Q: The target is the ribonuclease P protein component from a Legionellales bacterium, with this sequence: MTASYLREGFRFYNRLQRPTEFAAVFASNNKSSDEVFLFLARKNGTDIARLGVTVPKRHITKAVDRNRAKRIIRESFRLQKKKLKGMDVVVLVKKEINKNKSKYADALNRHWEKVTE

The starting binder is an antibody Fv: VH: DVQLQESGPSLVKPSQTLSLTCSVTGDSDEYSRRSWIRKFPGNRLEYMGFVLTPEITAYNPSLKSRISITRDTSKNQYYLDLNSVTTEDTATYYCANGNLEYWGQGTLVTVSA VL: DIVLTQSPATLSVTPGNSVSLSCRASQSVLESLHWYQQKSHESPRLLIKYASQSMSGIPSRFSGSGSGTDFTLSINSVETEDFGMYFCQQSFGDPFTFGGGTKLEIK

Modelled complex:
Amino acid sequence: MTASYLREGFRFYNRLQRPTEFAAVFASNNKSSDEVFLFLARKNGTDIARLGVTVPKRHITKAVDRNRAKRIIRESFRLQKKKLKGMDVVVLVKKEINKNKSKYADALNRHWEKVTE
Amino acid sequence: DVQLQESGPSLVKPSQTLSLTCSVTGDSDEYSRRSWIRKFPGNRLEYMGFVLTPEITAYNPSLKSRISITRDTSKNQYYLDLNSVTTEDTATYYCANGNLEYWGQGTLVTVSA
Amino acid sequence: DIVLTQSPATLSVTPGNSVSLSCRASQSVLESLHWYQQKSHESPRLLIKYASQSMSGIPSRFSGSGSGTDFTLSINSVETEDFGMYFCQQSFGDPFTFGGGTKLEIK
Repeated sequence: MTASYLREGFRFYNRLQRPTEFAAVFASNNKSSDEVFLFLARKNGTDIARLGVTVPKRHITKAVDRNRAKRIIRESFRLQKKKLKGMDVVVLVKKEINKNKSKYADALNRHWEKVTE
Repeated sequence: DVQLQESGPSLVKPSQTLSLTCSVTGDSDEYSRRSWIRKFPGNRLEYMGFVLTPEITAYNPSLKSRISITRDTSKNQYYLDLNSVTTEDTATYYCANGNLEYWGQGTLVTVSA
Repeated sequence: DIVLTQSPATLSVTPGNSVSLSCRASQSVLESLHWYQQKSHESPRLLIKYASQSMSGIPSRFSGSGSGTDFTLSINSVETEDFGMYFCQQSFGDPFTFGGGTKLEIK
């Protein structure tokens, strides 16, 4: 049997999609921030981890660079999904991200840890 | 310590736009939420909405498209615009920080012909 | 909207006695329920955040408890400066909502 329908990963139910879902997380006081990232998180009352990523055009003007930033964050989230169960998290990118994605792995992991404390 | 202070008119005519300013000191973080709350006669409080960044705002659905909250980070100020007011918008208006720990003094705005 | 129902609407108490104020939510808000005090001609003052976490500088006679839909603010040995309005507020759902308040007054 193929596992394509049962594949673990970053699924649609792991995404914040509605403006009201984003608003609820943006209103949270559970915050971790550095010069590149703002993390906001809240408990969602379920067993599912959800992520929203916001990359303002005024911070990263090229669409290809915004999409790369989103992919870096989503990959990091996917690896942390078990720890993040029951959390809605929004990540706002404050500035340009270096193309070498390995430079951000430790910072992202510190933020995931901080918001789950 | 964070301090917030509301300013603006105390009397507005029906159908006009109510415009208020909140001046903030002691917190210049451009990624701190800035909120507006109002208290009606009879002690009912209503959360109106917040601004975080120019792209990220959230408004109470009860205010629909009448409300706009904006900020000017260079002045450390943020603003409430409430369009098409009626006498039902008479209230004391408060600005507050994101976790609603620090509030301004409040300013009474009366909507009257 | 998540409705917060506070009871009683008015609570008369002799200073030195203890009281409990109730806040009930129309649906679960987890622990995202906060308590404010508002005295005449003052702004609201945050007392308790996240159901039970006292703010710095709040007298120890104030305490909060509850989760989900039922929440309580307790004041042990009420003092004269405690009289005023008390509001609960939830930050789980959009929009944030407040309860209708409980007036604590001298008996």

A: The structures and binding effects here are all model predictions, so experiments might show something different.

Q: With residues numbered sequentially along each chain, the first round is heavy-chain A58W. How does it fare?

A: It ranks about level with the starting design, which remains the parent, the best design so far. In CDR-H2, the alanine only grazes target A23, whereas tryptophan rests against it. The closer contact brings no clear gain.

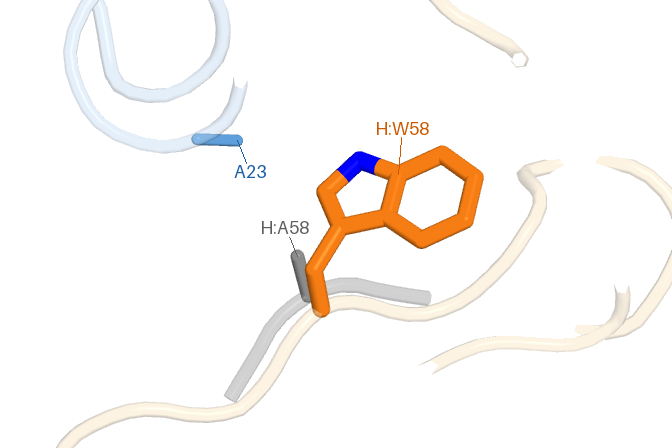
Heavy-chain A58W beside target A23, with the old side chain in gray, the new one in orange and the target in blue. In every panel, a dashed line is a polar contact in that particular model; only those that persist from model to model count as bonds in the text.

Q: What about light-chain F92L, in CDR-L3?

A: That ranks lower than the parent and is dropped. Leucine keeps the backbone hydrogen bond to target R42 and still lies against that residue, but loses the phenylalanine's contact with target N44. The broad ring probably covers this patch better.

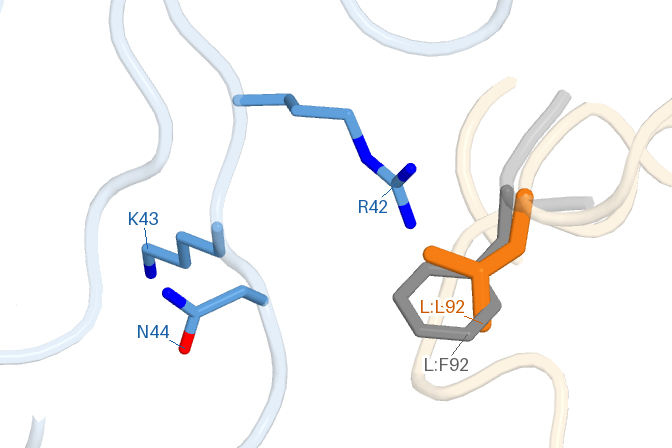
Light-chain F92L with target R42, K43 and N44.

Q: What does heavy-chain E55R do?

A: It is predicted to be harmful, so the parent stays. This CDR-H2 glutamate lies along target R58 and forms a salt bridge with it, while arginine finds no lasting contact. Replacing an attractive charge pair with like charges is the likely cost.

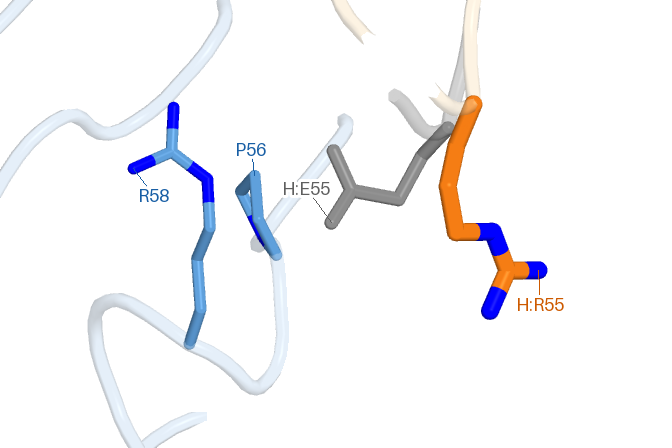
Heavy-chain E55R with target P56 and R58.

Q: And heavy-chain T53W, in the same loop?

A: It is computed to be unfavorable and is not kept. Threonine only brushes target R58 and L92. Tryptophan presses against target P56 and R58, and the binder settles differently. New contacts form with target P19, A23 and N44, but heavy-chain Y31 loses its hydrogen bond to target H59 and its contact with K94, and heavy-chain R33 loses its bond to the backbone of target F26. Making room for the bulky ring seems to cost more than it returns.

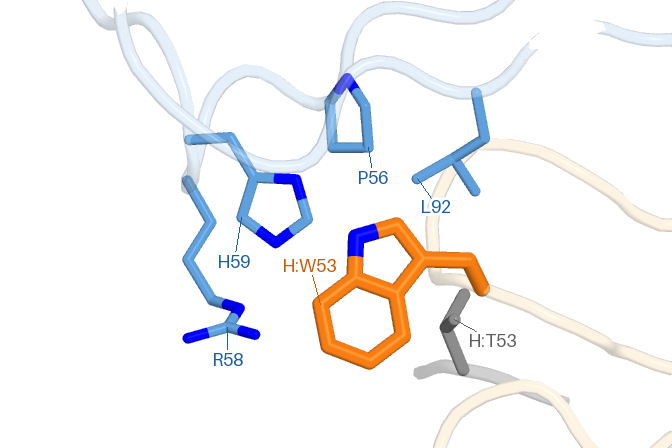
Heavy-chain T53W with target P56, R58, H59 and L92.

Q: How does heavy-chain E55D compare with the parent?

A: It ranks about the same, and glutamate stays. The shorter aspartate no longer lies along target R58 but preserves the salt bridge, and heavy-chain S32 gains a hydrogen bond to target K31. Taken with the arginine result, this suggests that charge matters more than length here.

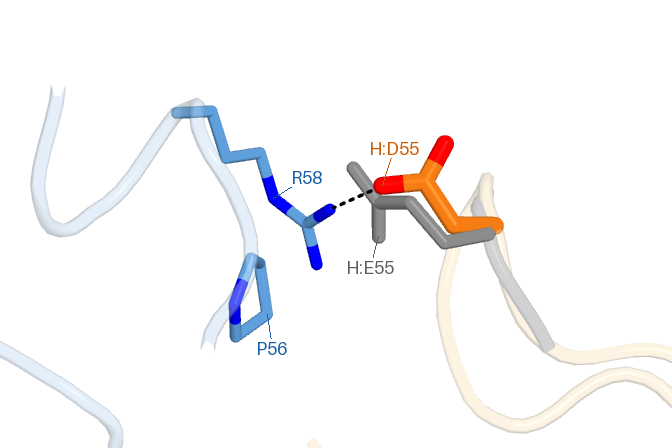
Heavy-chain E55D with target P56 and R58.

Q: What happens with light-chain S54L?

A: The substitution is predicted to be harmless, with no benefit that would change the parent. Neither serine nor leucine at this CDR-L2 position holds a contact with the target, which probably explains the indifference.

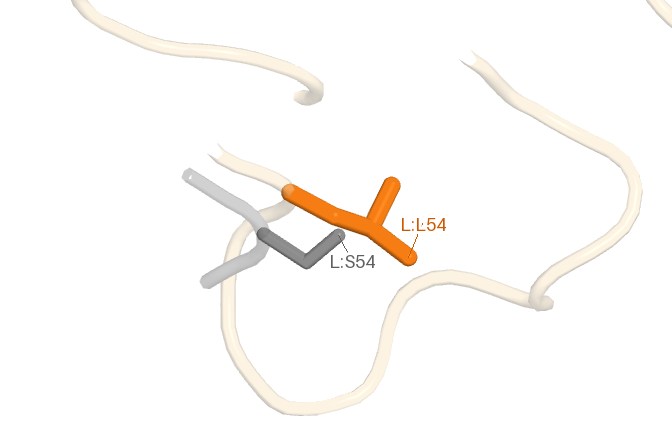
Light-chain S54L, with no target residue near enough to draw.

Q: The next round is heavy-chain I56S. What is the prediction?

A: The design is predicted to bind more weakly, so isoleucine stays in CDR-H2. Both side chains sit against target F26, and the contacts alone do not explain the drop. A small polar serine may simply be a poorer partner for an aromatic ring than a larger hydrocarbon side chain.

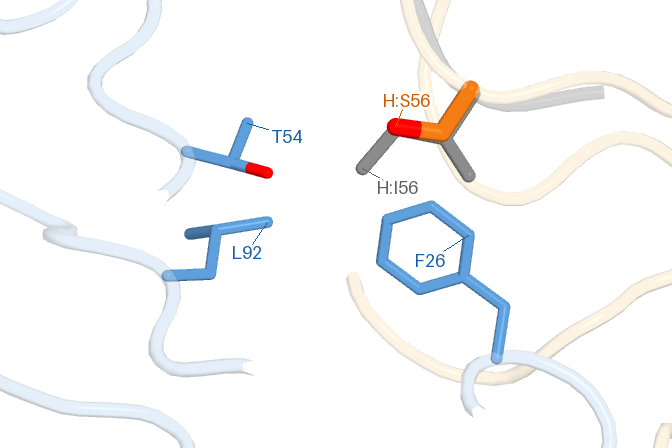
Heavy-chain I56S with target F26, T54 and L92.

Q: What about heavy-chain D29P, in CDR-H1?

A: It ranks far worse and is discarded. Aspartate forms a salt bridge with target K31, and proline offers no stable contact in return. Elsewhere, heavy-chain F50 parts from target A27, light-chain L30 from target G45, and light-chain F92 from target N44. Proline restricts the backbone, so it may disturb the loop and the wider fit as well as removing the charge.

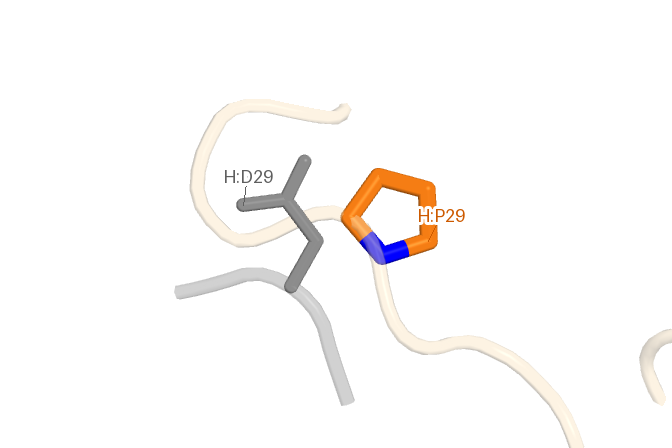
Heavy-chain D29P, with the old binder overlaid on the new pose and no target residue near enough to draw.

Q: How does heavy-chain T53I fare?

A: It ranks higher, and this design becomes the parent. Where threonine only skims target R58 and L92, isoleucine nestles against L92. Heavy-chain Y31 also gains close contact with target H59. Isoleucine is branched like threonine but wholly nonpolar, so it plausibly suits the target leucine without forcing the rearrangement seen with tryptophan.

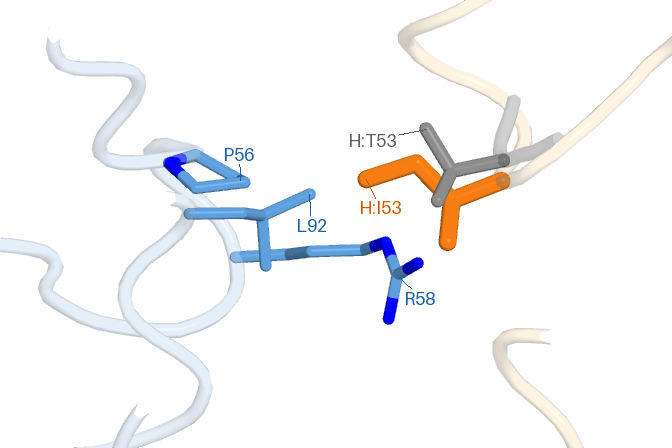
Heavy-chain T53I with target P56, R58 and L92.

Q: On that parent, what does heavy-chain Y31Q do?

A: It is computed to be unfavorable, and tyrosine is retained. From CDR-H1, the tyrosine fits against target L38, H59, L92 and K94 and hydrogen-bonds to H59. Glutamine makes only glancing contact with target K31, L38, L92 and K94. Heavy-chain I56 picks up target L92, but that apparently cannot replace the ring's broad surface and its hydrogen bond.

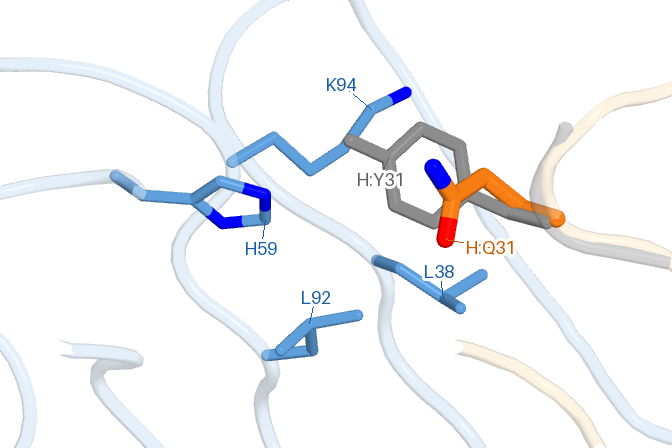
Heavy-chain Y31Q with target L38, H59, L92 and K94.

Q: And heavy-chain D29T?

A: This one ranks lower, leaving the parent as it is. The salt bridge to target K31 disappears, and the neutral threonine makes no persistent contact. Both threonine and proline lose that bridge and both fall behind, which points to the negative charge being useful in itself.

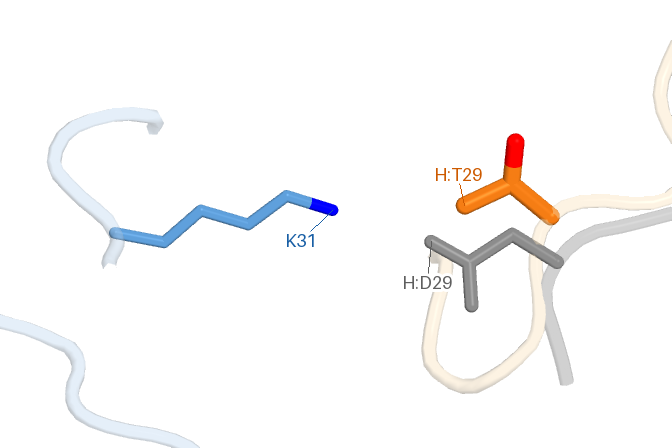
Heavy-chain D29T with target K31.

Q: What comes of heavy-chain R33G, also in CDR-H1?

A: It ranks about level with the parent and is not adopted. Arginine hydrogen-bonds to the backbone of target F26, A27 and S28, bonds to N29, and leans on F26 and A27. Glycine does none of this, and the binder repositions. Heavy-chain E30 gains a salt bridge to target R58, heavy-chain F50 trades target A27 for A23, and heavy-chain I53 trades target L92 for P56, which heavy-chain E55 releases. The new arrangement may offset the losses, so a tie need not mean that the arginine contributes nothing.

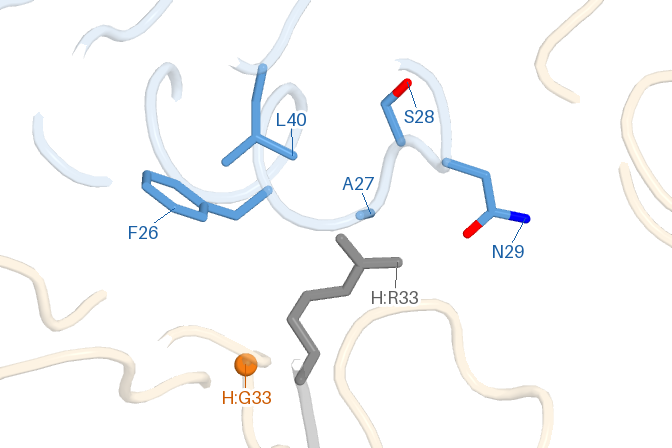
Heavy-chain R33G with target F26, A27, S28, N29 and L40.

Q: What is the outcome for heavy-chain L52V?

A: It is computed to be roughly neutral, so leucine stays. Either side chain at this CDR-H2 position meets target F26. With valine, heavy-chain F50 moves from target A27 to A23, and heavy-chain R33 loses its hydrogen bonds to target N29 and the S28 backbone. A smaller nonpolar residue seems adequate here.

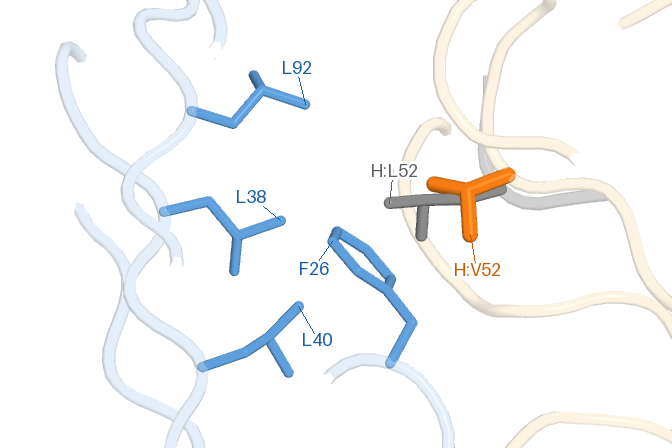
Heavy-chain L52V with target F26, L38, L40 and L92.

Q: What about light-chain D94M, in CDR-L3?

A: It is predicted to be helpful and joins heavy-chain T53I in the new parent. Aspartate sits against target A23, while methionine spans both A23 and A27. These alanines lie a turn apart on a helix and present a small nonpolar surface. A long, flexible, uncharged side chain probably suits it better than a carboxylate, which is costly to shield from water.

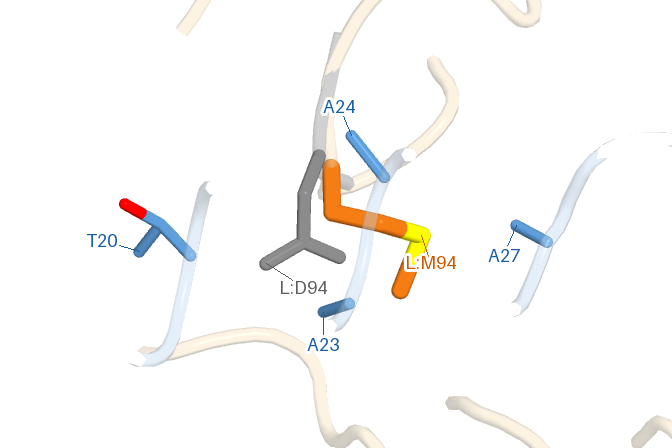
Light-chain D94M with target T20, A23, A24 and A27.

Q: How does heavy-chain Y31V compare with that parent?

A: It is predicted to bind far more weakly and is set aside. Valine keeps the contact with target L38 but loses those with H59, L92 and K94, along with the hydrogen bond to H59. Neither a polar glutamine nor a small nonpolar valine stands in for tyrosine, suggesting that the site rewards its combination of reach, flat surface and hydrogen bonding.

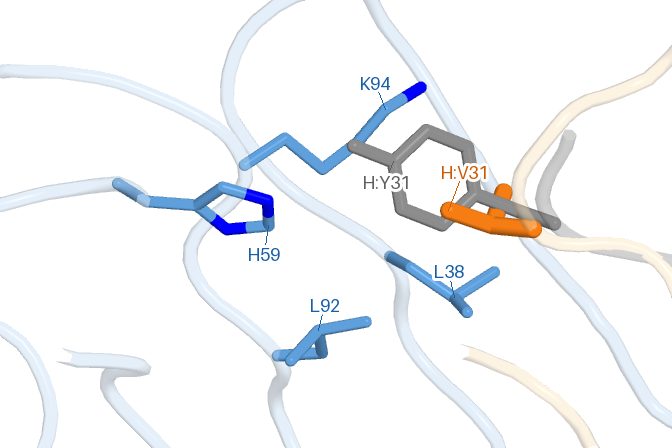
Heavy-chain Y31V with target L38, H59, L92 and K94.

Q: What does heavy-chain R33D do?

A: It ranks worse, so arginine remains. Aspartate only brushes target F26, A27 and K31, giving up the hydrogen bonds to the target backbone and N29. Heavy-chain D29 also loses its salt bridge to target K31, and light-chain M94 loses target A27. Since glycine is tolerated here, the missing arginine is unlikely to be the whole reason. A negative charge may sit poorly near the target's backbone carbonyls, and no compensating contacts appear.

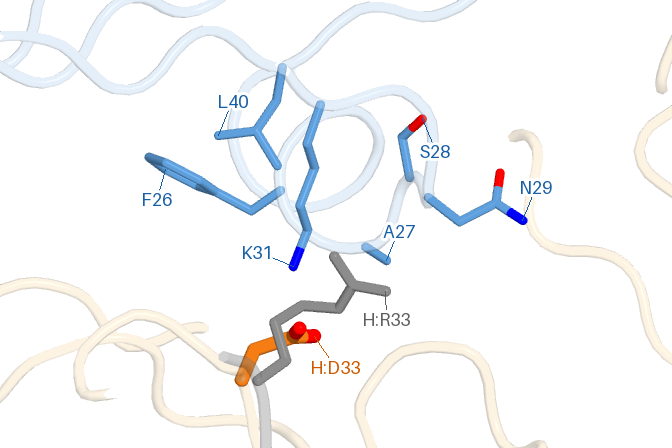
Heavy-chain R33D with target F26, A27, S28, N29, K31 and L40.

Q: And heavy-chain I56R?

A: The substitution is predicted to be harmful and is not carried forward. In this parent, isoleucine lies against target F26 and T54. Arginine keeps both and adds a hydrogen bond to T54, but heavy-chain Y31 loses contact with target L38. That loss may contribute, though serine also falls short here, which suggests a preference for a nonpolar side chain.

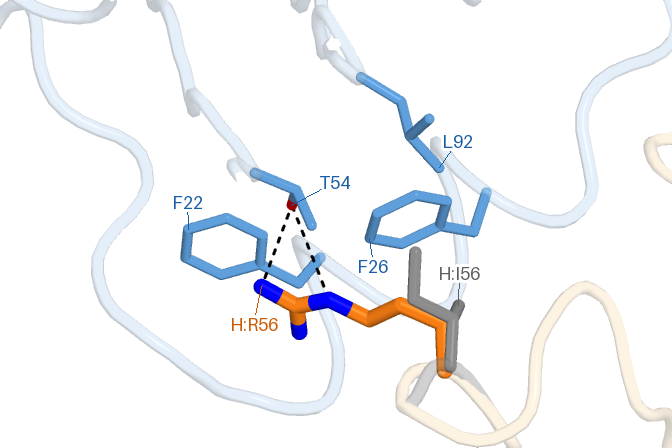
Heavy-chain I56R with target F22, F26, T54 and L92.

Q: How does light-chain F96M fare?

A: It ranks about the same, and the parent is unchanged. The CDR-L3 phenylalanine rests on target A27, which methionine hardly reaches. Light-chain M94 moves from target A27 to A24, and heavy-chain Y31 loses target L38. The contacts do not make clear why these changes cost so little.

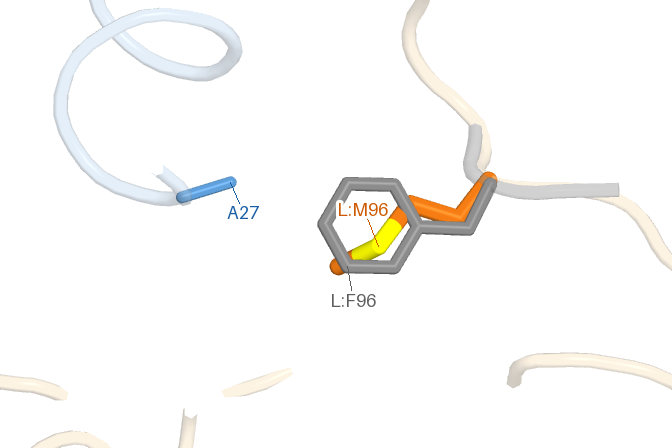
Light-chain F96M with target A27.

Q: Which design is best overall?

A: The one carrying heavy-chain T53I + light-chain D94M. It ranks far higher than the starting design, and its interface is predicted with confidence. Its sequence is: VH: DVQLQESGPSLVKPSQTLSLTCSVTGDSDEYSRRSWIRKFPGNRLEYMGFVLIPEITAYNPSLKSRISITRDTSKNQYYLDLNSVTTEDTATYYCANGNLEYWGQGTLVTVSA VL: DIVLTQSPATLSVTPGNSVSLSCRASQSVLESLHWYQQKSHESPRLLIKYASQSMSGIPSRFSGSGSGTDFTLSINSVETEDFGMYFCQQSFGMPFTFGGGTKLEIK

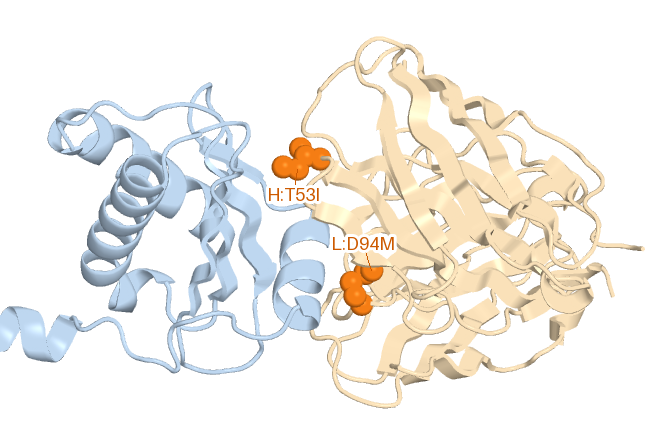
The whole final complex, with the target in pale blue, the binder in pale orange and the side chains that differ from the start as orange spheres.

Q: So what does this target want from a binder?

A: The predictions favor well-fitted nonpolar contacts, supported by acidic residues facing the target's basic ones. The gains come from isoleucine at heavy-chain 53, against target L92, and methionine at light-chain 94, across target A23 and A27. Aromatic rings are preferred at heavy-chain 31, where tyrosine spans target L38, H59, L92 and K94, and at light-chain 92, beside target R42 and N44. Heavy-chain 56 does best with nonpolar isoleucine against target F26. Target K31 calls for aspartate at heavy-chain 29, and target R58 for either glutamate or aspartate at heavy-chain 55.

There is more freedom at heavy-chain 52 and 58 and light-chain 96, which accept the nonpolar alternatives tried. Heavy-chain 33 works with arginine bonding to the target backbone, or with glycine in an altered pose. On the heavy chain, the predictions argue against aspartate at 33, tryptophan at 53, a polar or charged residue at 56, and removing the acids at 29 and 55. They count most heavily against proline at heavy-chain 29 and against shrinking heavy-chain Y31 to valine.